# A minibinder against an Mrr domain-containing protein

An arginine stands out from one helix of the target, between two acidic residues and beside a patch of alanines and leucines. The target is a type IV restriction endonuclease Mrr domain-containing protein from the Terrabacteria group, possibly represented here by a single domain. All structures and outcomes are computed, so each verdict reflects a prediction rather than a laboratory measurement.

Target sequence: MQAIPTGPAHATDYHRAVEALLTALFYPALDQPHREFPIHDGRKRIDITYTNTANCGFFDWVNRIQMAPAPNVFVECKNYGRELSNPETDQLSGRFSPLRGRVGLLVYRGYGDKDLLISRCRDTALDNRGFIIVLDDADLEELVNARKQNPYSVAFDLLRQRFDQLV

Starting minibinder, 86 residues: MSEEEEEDGDFVVDIVFGGTDDSREALYKALIEVFDLIDSDLSDEEAFNKIREIVSKYIPEDEDFPFVVWIFFNLYRYYRRRRRRR

Folding the sequences together gives this model.
Amino acid sequence: MQAIPTGPAHATDYHRAVEALLTALFYPALDQPHREFPIHDGRKRIDITYTNTANCGFFDWVNRIQMAPAPNVFVECKNYGRELSNPETDQLSGRFSPLRGRVGLLVYRGYGDKDLLISRCRDTALDNRGFIIVLDDADLEELVNARKQNPYSVAFDLLRQRFDQLV
Amino acid sequence: MSEEEEEDGDFVVDIVFGGTDDSREALYKALIEVFDLIDSDLSDEEAFNKIREIVSKYIPEDEDFPFVVWIFFNLYRYYRRRRRRR
């Protein structure tokens, strides 16, 4: 992740690498990634949607929560060298629906006040607009390290801890 | 192996394995051989066994070995699917 520079010129490389990493990391809990492009303006935005195929662990558990259905899990990647704010969280929550799913991951480079970003995600959850788990580069490394300890586990304890901060 | 796959592979080895230059080179060579399997019409069981064999040629069977085999198998499946979508 740190080998890819921030900024719009490197956003496609960043998104491709994040998709490859998360697909490899989350299997077999999440699978069948596909990309969606916004239909507005001439600048493309690459979003990832996973099918939730979990039968245990975090993604199975969260999908059993009545107010947090997750038959799909949405991923928004922001390769910004600056702080994220409300438009970024609103973009992800705008994809949520009761039928498609209300859980998403906001993957970013970690610039700015992370606690403030999490607080905004808590506001989104309190407003019943869905559940957004934020992950920066260090969080991705932590998920990898947990897989090193047990390569077949789909518990993803960091994700559970982040989800618990929202409720 | 496409230019995108080479760039992604280099990136993944750097991030996932976080190794020294020694470990990095061996893991990258193993991943190249793993990606050569993508067009080989293998079952998942056959592919997993071949990937385990490939990885064993490049790194010792220590505590990280199952993790490397598992992650390389998952990357193989991801890029196999990407090639099929085209």

The binder meets the target with helices 1 and 4. Each mutant is made from, and compared with, the incumbent, meaning the best design so far. Substitutions are always in the binder.

## The charged edges

The double mutant P66M and R77M ranks worse than the starting design, which stays the incumbent. In helix 4, binder P66 only grazes target P151, while R77 lies against target Y27 and forms a salt bridge with D31. Methionine cannot make that bridge, and the mutant has no reliably predicted binding mode. The lost charge is a plausible cause, but the two substitutions are not tested separately.

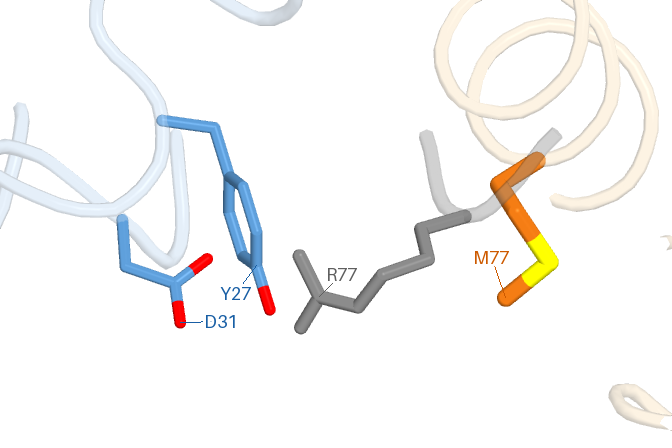
R77M near target Y27 and D31, with the old side chain in gray, the new one in orange and target residues in blue. These views use one predicted model apiece and draw its polar contacts as dashes; some don't hold up in repeat predictions, and the text doesn't count them.

With E7K, predicted affinity rises sharply. Binder E7, in helix 1, forms a salt bridge with target R16 but also sits close to the like charge of D13. Lysine gives up the first pairing and bridges to D13 instead. Turning a repulsion into an attraction probably explains the gain, and this mutant becomes the incumbent.

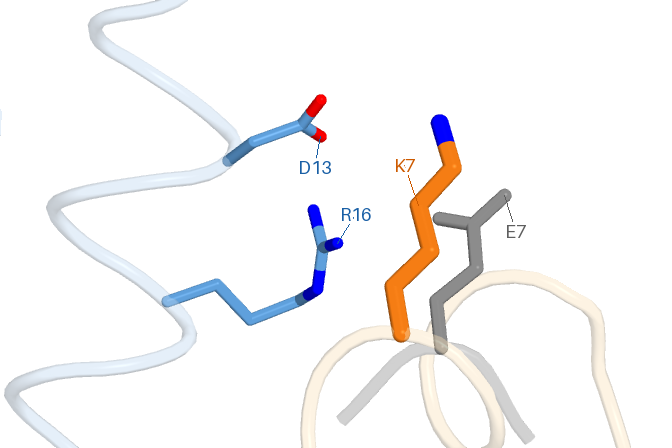
E7K with target D13 and R16.

At the next position, D8M ranks far worse. Binder D8 rests against target R16 and pairs with its charge, whereas the methionine mutant cannot be placed on the target with confidence. A neutral, greasy side chain seems a poor substitute for an acid beside this arginine.

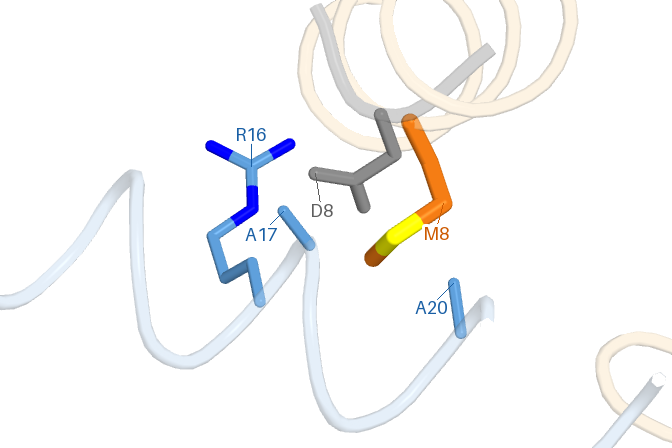
D8M with target R16, A17 and A20.

## The middle of helix 4, and helix 2

I71T is expected to be a much weaker binder. Binder I71, in helix 4, packs against target A24, and with threonine the predicted complex becomes uncertain. Threonine is smaller, more polar and less favorable in a helix, so it may fit this nonpolar spot less well.

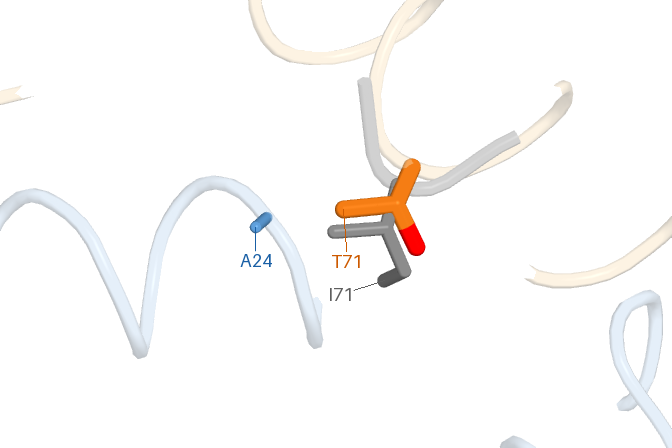
I71T beside target A24.

R24L also ranks far worse. Binder R24 lies in helix 2 and makes no consistent contact with the target, yet the leucine mutant has no dependable docked arrangement. The contacts do not explain this, though an effect on the binder's own fold or charge is possible.

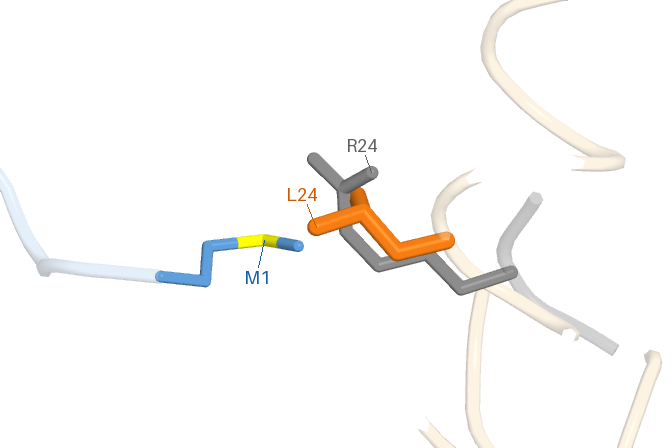
R24L laid onto the earlier design's pose, with target M1.

## Along the target's arginine-bearing helix

When K7P and Y78F are combined, predicted affinity falls steeply. In the incumbent, binder K7 bridges to target D13, while Y78, in helix 4, hydrogen-bonds to target E19 and packs against E19, A20, T23 and P33. Proline removes the charge and can disrupt a helix, and phenylalanine lacks the hydrogen-bonding hydroxyl. The mutant's placement is unreliable, and either substitution or both could be responsible.

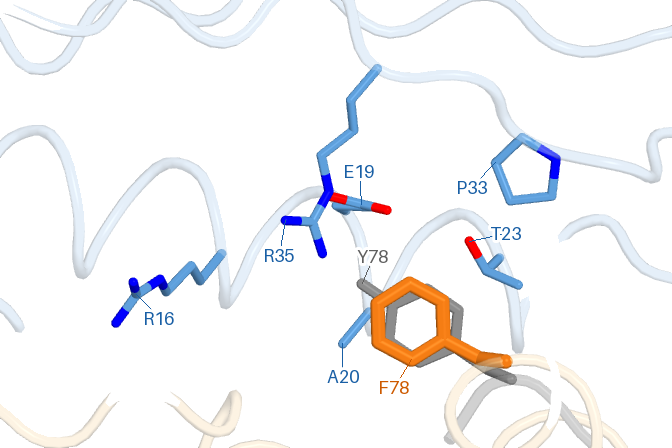
Y78F with target R16, E19, A20, T23, P33 and R35.

## Helix 1 and the patch around target L21

I15F ranks better and becomes the incumbent, retaining E7K. Binder I15 packs on target L21 in the previous incumbent, and phenylalanine keeps that contact while reaching L140, E141 and V144. The larger ring appears to fill nonpolar space between two target helices.

Other contacts shift with it. Binder V12 now meets target A20 and binder R81 meets target Q32. On the other hand, binder K7 comes near the like charge of target R16, and binder V16 loses a backbone hydrogen bond to target K148.

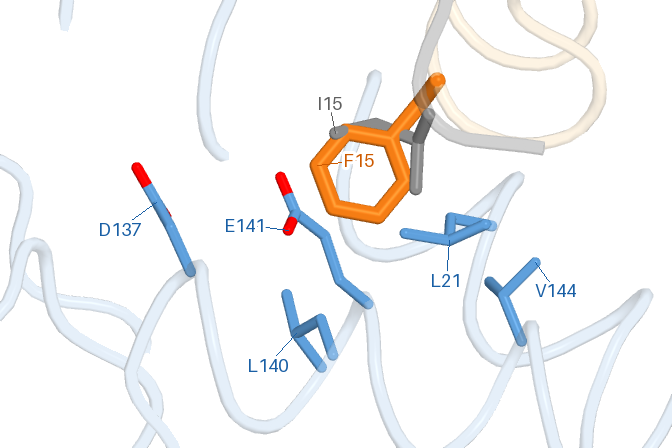
I15F with target L21, D137, L140, E141 and V144.

F15P is expected to be a far weaker binder. Proline cannot span target L21, L140, E141 and V144 as the phenylalanine does, and it lacks the backbone NH that a helix uses for hydrogen bonding. Both may contribute to the absence of a credible bound model.

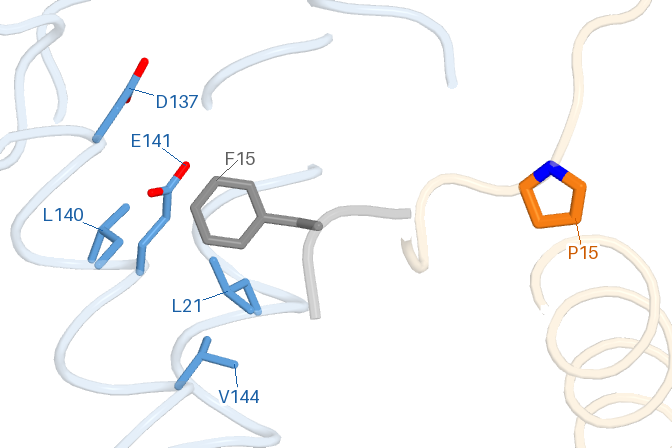
F15P laid onto the earlier design's pose, with target L21, D137, L140, E141 and V144.

## Helix 4, from target A24 to P151

Predicted affinity falls a long way with N74L. Binder N74 packs against target A24 and Y27 and hydrogen-bonds to the backbone of A24. Leucine is similar in size but cannot make that bond, and the mutant's position on the target is unresolved. This suggests that the polar amide helps hold helix 4 in register.

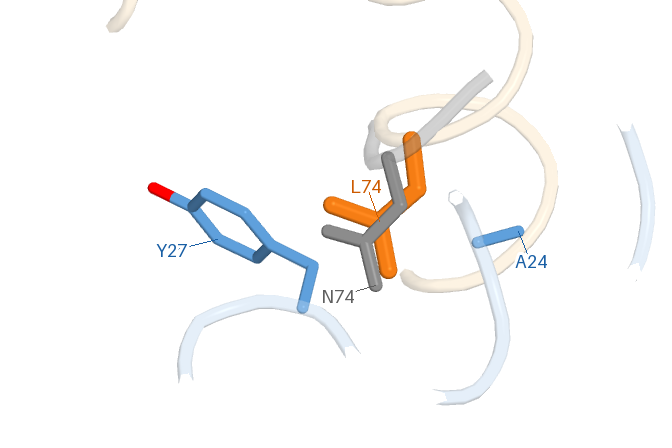
N74L with target A24 and Y27.

F67E ranks far worse. The ring of binder F67 lies against target R147, K148 and P151, and the glutamate mutant yields no trustworthy complex. Although an acid might seem suited to two basic neighbors, arginine and lysine also have long hydrocarbon stems, and packing against these and the proline appears to matter more.

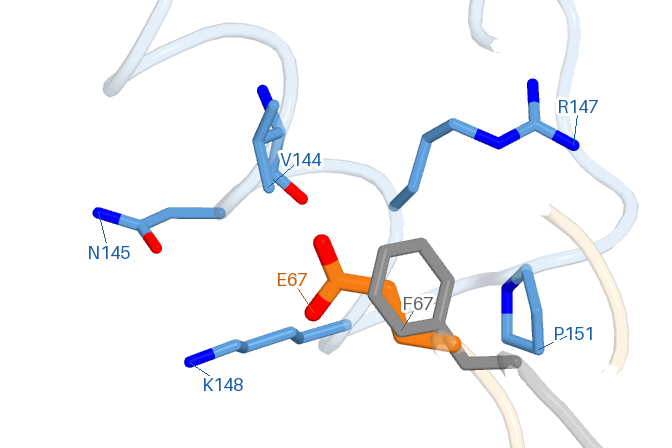
F67E with target V144, N145, R147, K148 and P151.

I71W likewise ranks far worse. Where isoleucine packs only on target A24, tryptophan also reaches L21, L25 and V144, but binder F67 loses its contact with target P151. The bulky ring may push helix 4 out of its preferred seat, so broader contact need not mean a better fit. With the threonine result, this points to a medium-sized nonpolar residue at position 71.

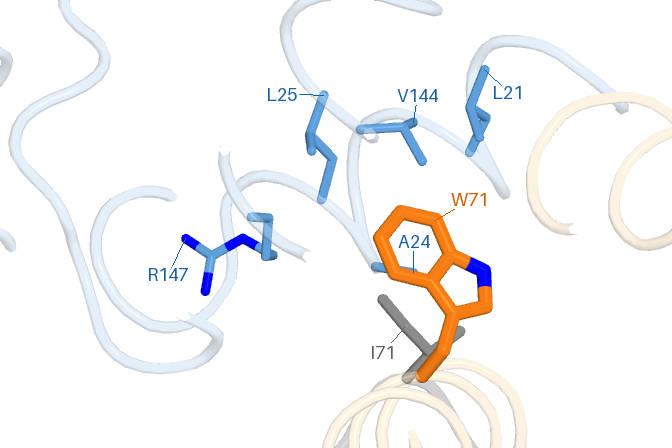
I71W with target L21, A24, L25, V144 and R147.

## The acidic residues of helix 1

D8W is expected to be a much weaker binder. It removes the acid that pairs with target R16, and the prediction offers no convincing placement. Tryptophan and methionine differ greatly in shape but fare alike here, which suggests that the missing negative charge is the shared problem.

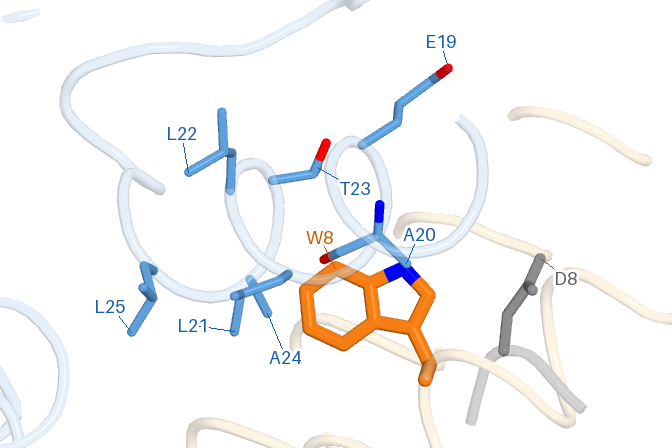
D8W laid onto the earlier design's pose, with target residues E19 through L25.

With D14G, predicted affinity falls. Binder D14 only brushes target Q2, and glycine makes no lasting contact. So light a contact hardly explains the result, and the aspartate may instead contribute through its charge or by supporting helix 1.

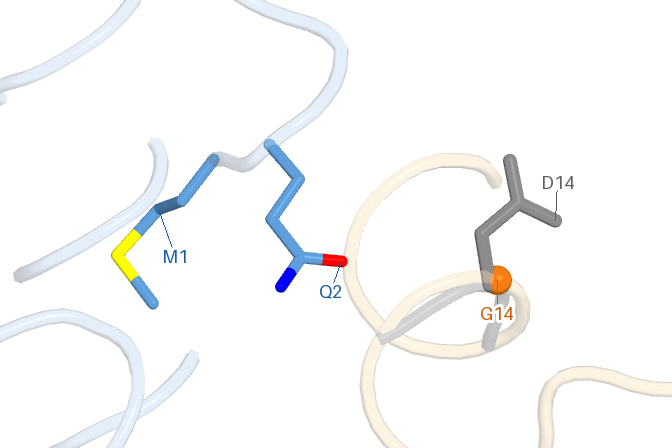
D14G with target M1 and Q2.

## Helix 4 at target R147 and K148

F67Q ranks far worse. Glutamine replaces the ring that packs on target R147, K148 and P151, and again no binding mode is predicted with confidence. Since the neutral amide fares poorly just as glutamate does, the likelier cause in both is loss of the large nonpolar surface.

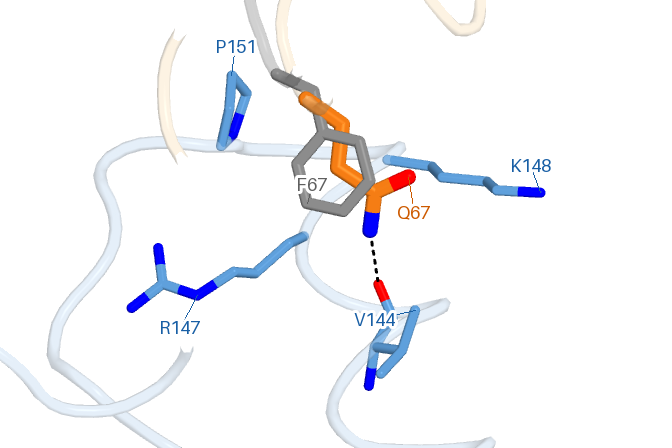
F67Q with target V144, R147, K148 and P151.

## Helix 1 and the loop after it

E4K ranks about the same, and the incumbent is kept. Binder residue 4 packs against target R16 as either glutamate or lysine, while a like-charge approach between binder R82 and target R35 disappears. Charge seems to matter little here, perhaps because the residue lies near the exposed end of the chain.

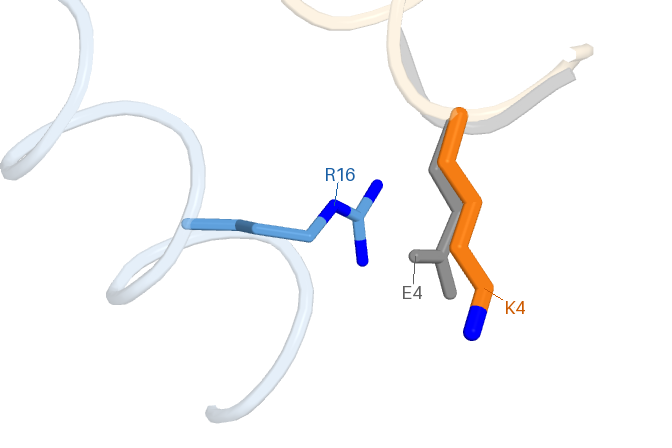
E4K beside target R16.

The double mutant D8E and G18P ranks better and becomes the incumbent. Binder E8 keeps the negative charge and still packs on target R16, though the salt bridge made by D8 is no longer seen. Loop residue 18 has no regular target contact as glycine or proline. Like-charge approaches between binder K7 and target R16, and between binder R82 and target R35, both disappear. Reduced repulsion or a stiffer loop could help, but neither substitution can be credited alone.

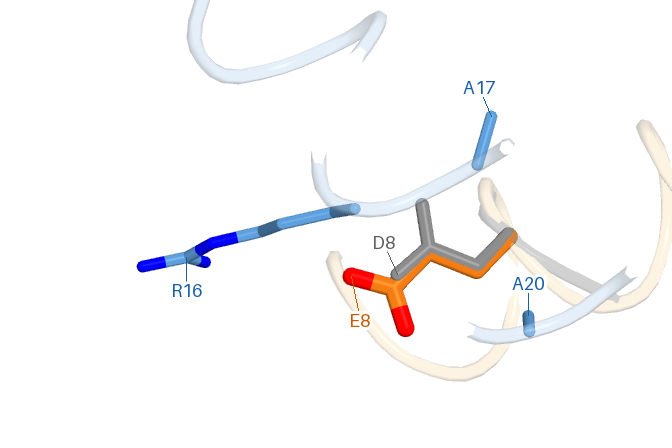
D8E with target R16, A17 and A20.

D14Q ranks worse and is not kept. Binder D14 has no persistent target contact in this incumbent, and glutamine only skims target A3, so the contacts leave the result unexplained. Glycine and glutamine both remove a negative charge, which may be what counts.

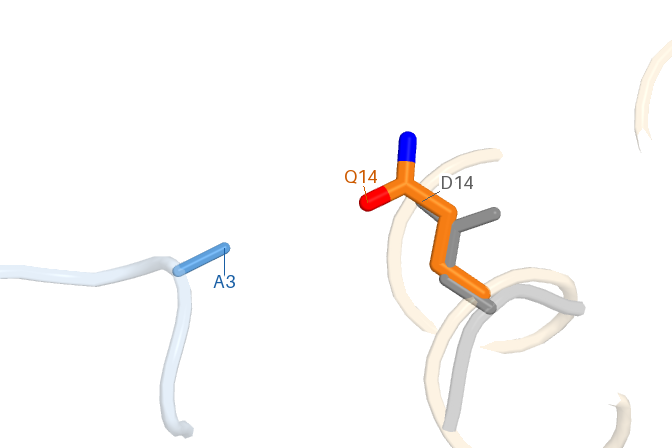
D14Q near target A3.

## The resulting interface

The best design overall carries E7K, D8E, I15F and G18P. It ranks far better than the starting design, and its interface is predicted with confidence.

Final sequence: MSEEEEKEGDFVVDFVFPGTDDSREALYKALIEVFDLIDSDLSDEEAFNKIREIVSKYIPEDEDFPFVVWIFFNLYRYYRRRRRRR

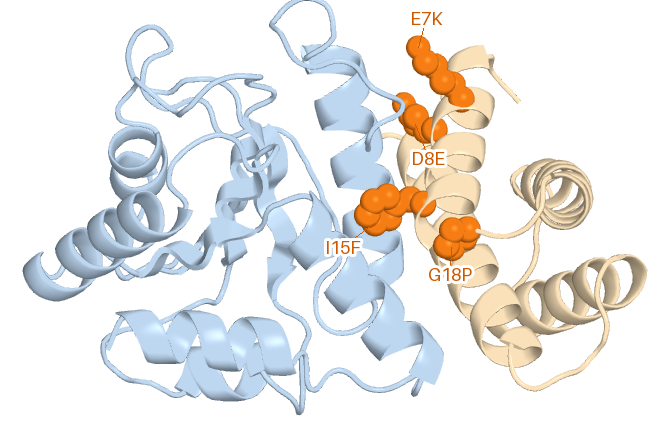
The whole final complex, with the target in pale blue, the binder in pale orange and side chains that differ from the start as orange spheres.

On binder helix 1, the predictions favor a positive residue at 7 facing target D13, an acid at 8 near R16, and an aromatic ring at 15 reaching L21, L140, E141 and V144. The acid at 8 apparently need not form a direct salt bridge. In the final model, binder E4 supplies that bridge to R16, although lysine is tolerated at 4 in an earlier design. Binder F11, V12 and V16 add nonpolar packing but are not varied.

On helix 4, the predictions favor phenylalanine at 67 against target R147, K148 and P151, a medium-sized nonpolar residue at 71 over A24, and asparagine at 74 bonding to the A24 backbone. Binder R77 and Y78 pair with target D31 and E19, respectively, but are changed only in double mutants, so their individual importance is less certain. Binder W70 is not varied, and it packs on target Y27 and Y152 and bonds to the backbone of P151.

The predictions disfavor hydrophobic replacements at binder positions 8 and 74, polar ones at 67, proline at 15, and either threonine or tryptophan at 71. They also favor keeping binder D14 and R24, even though these residues make little or no contact with the target.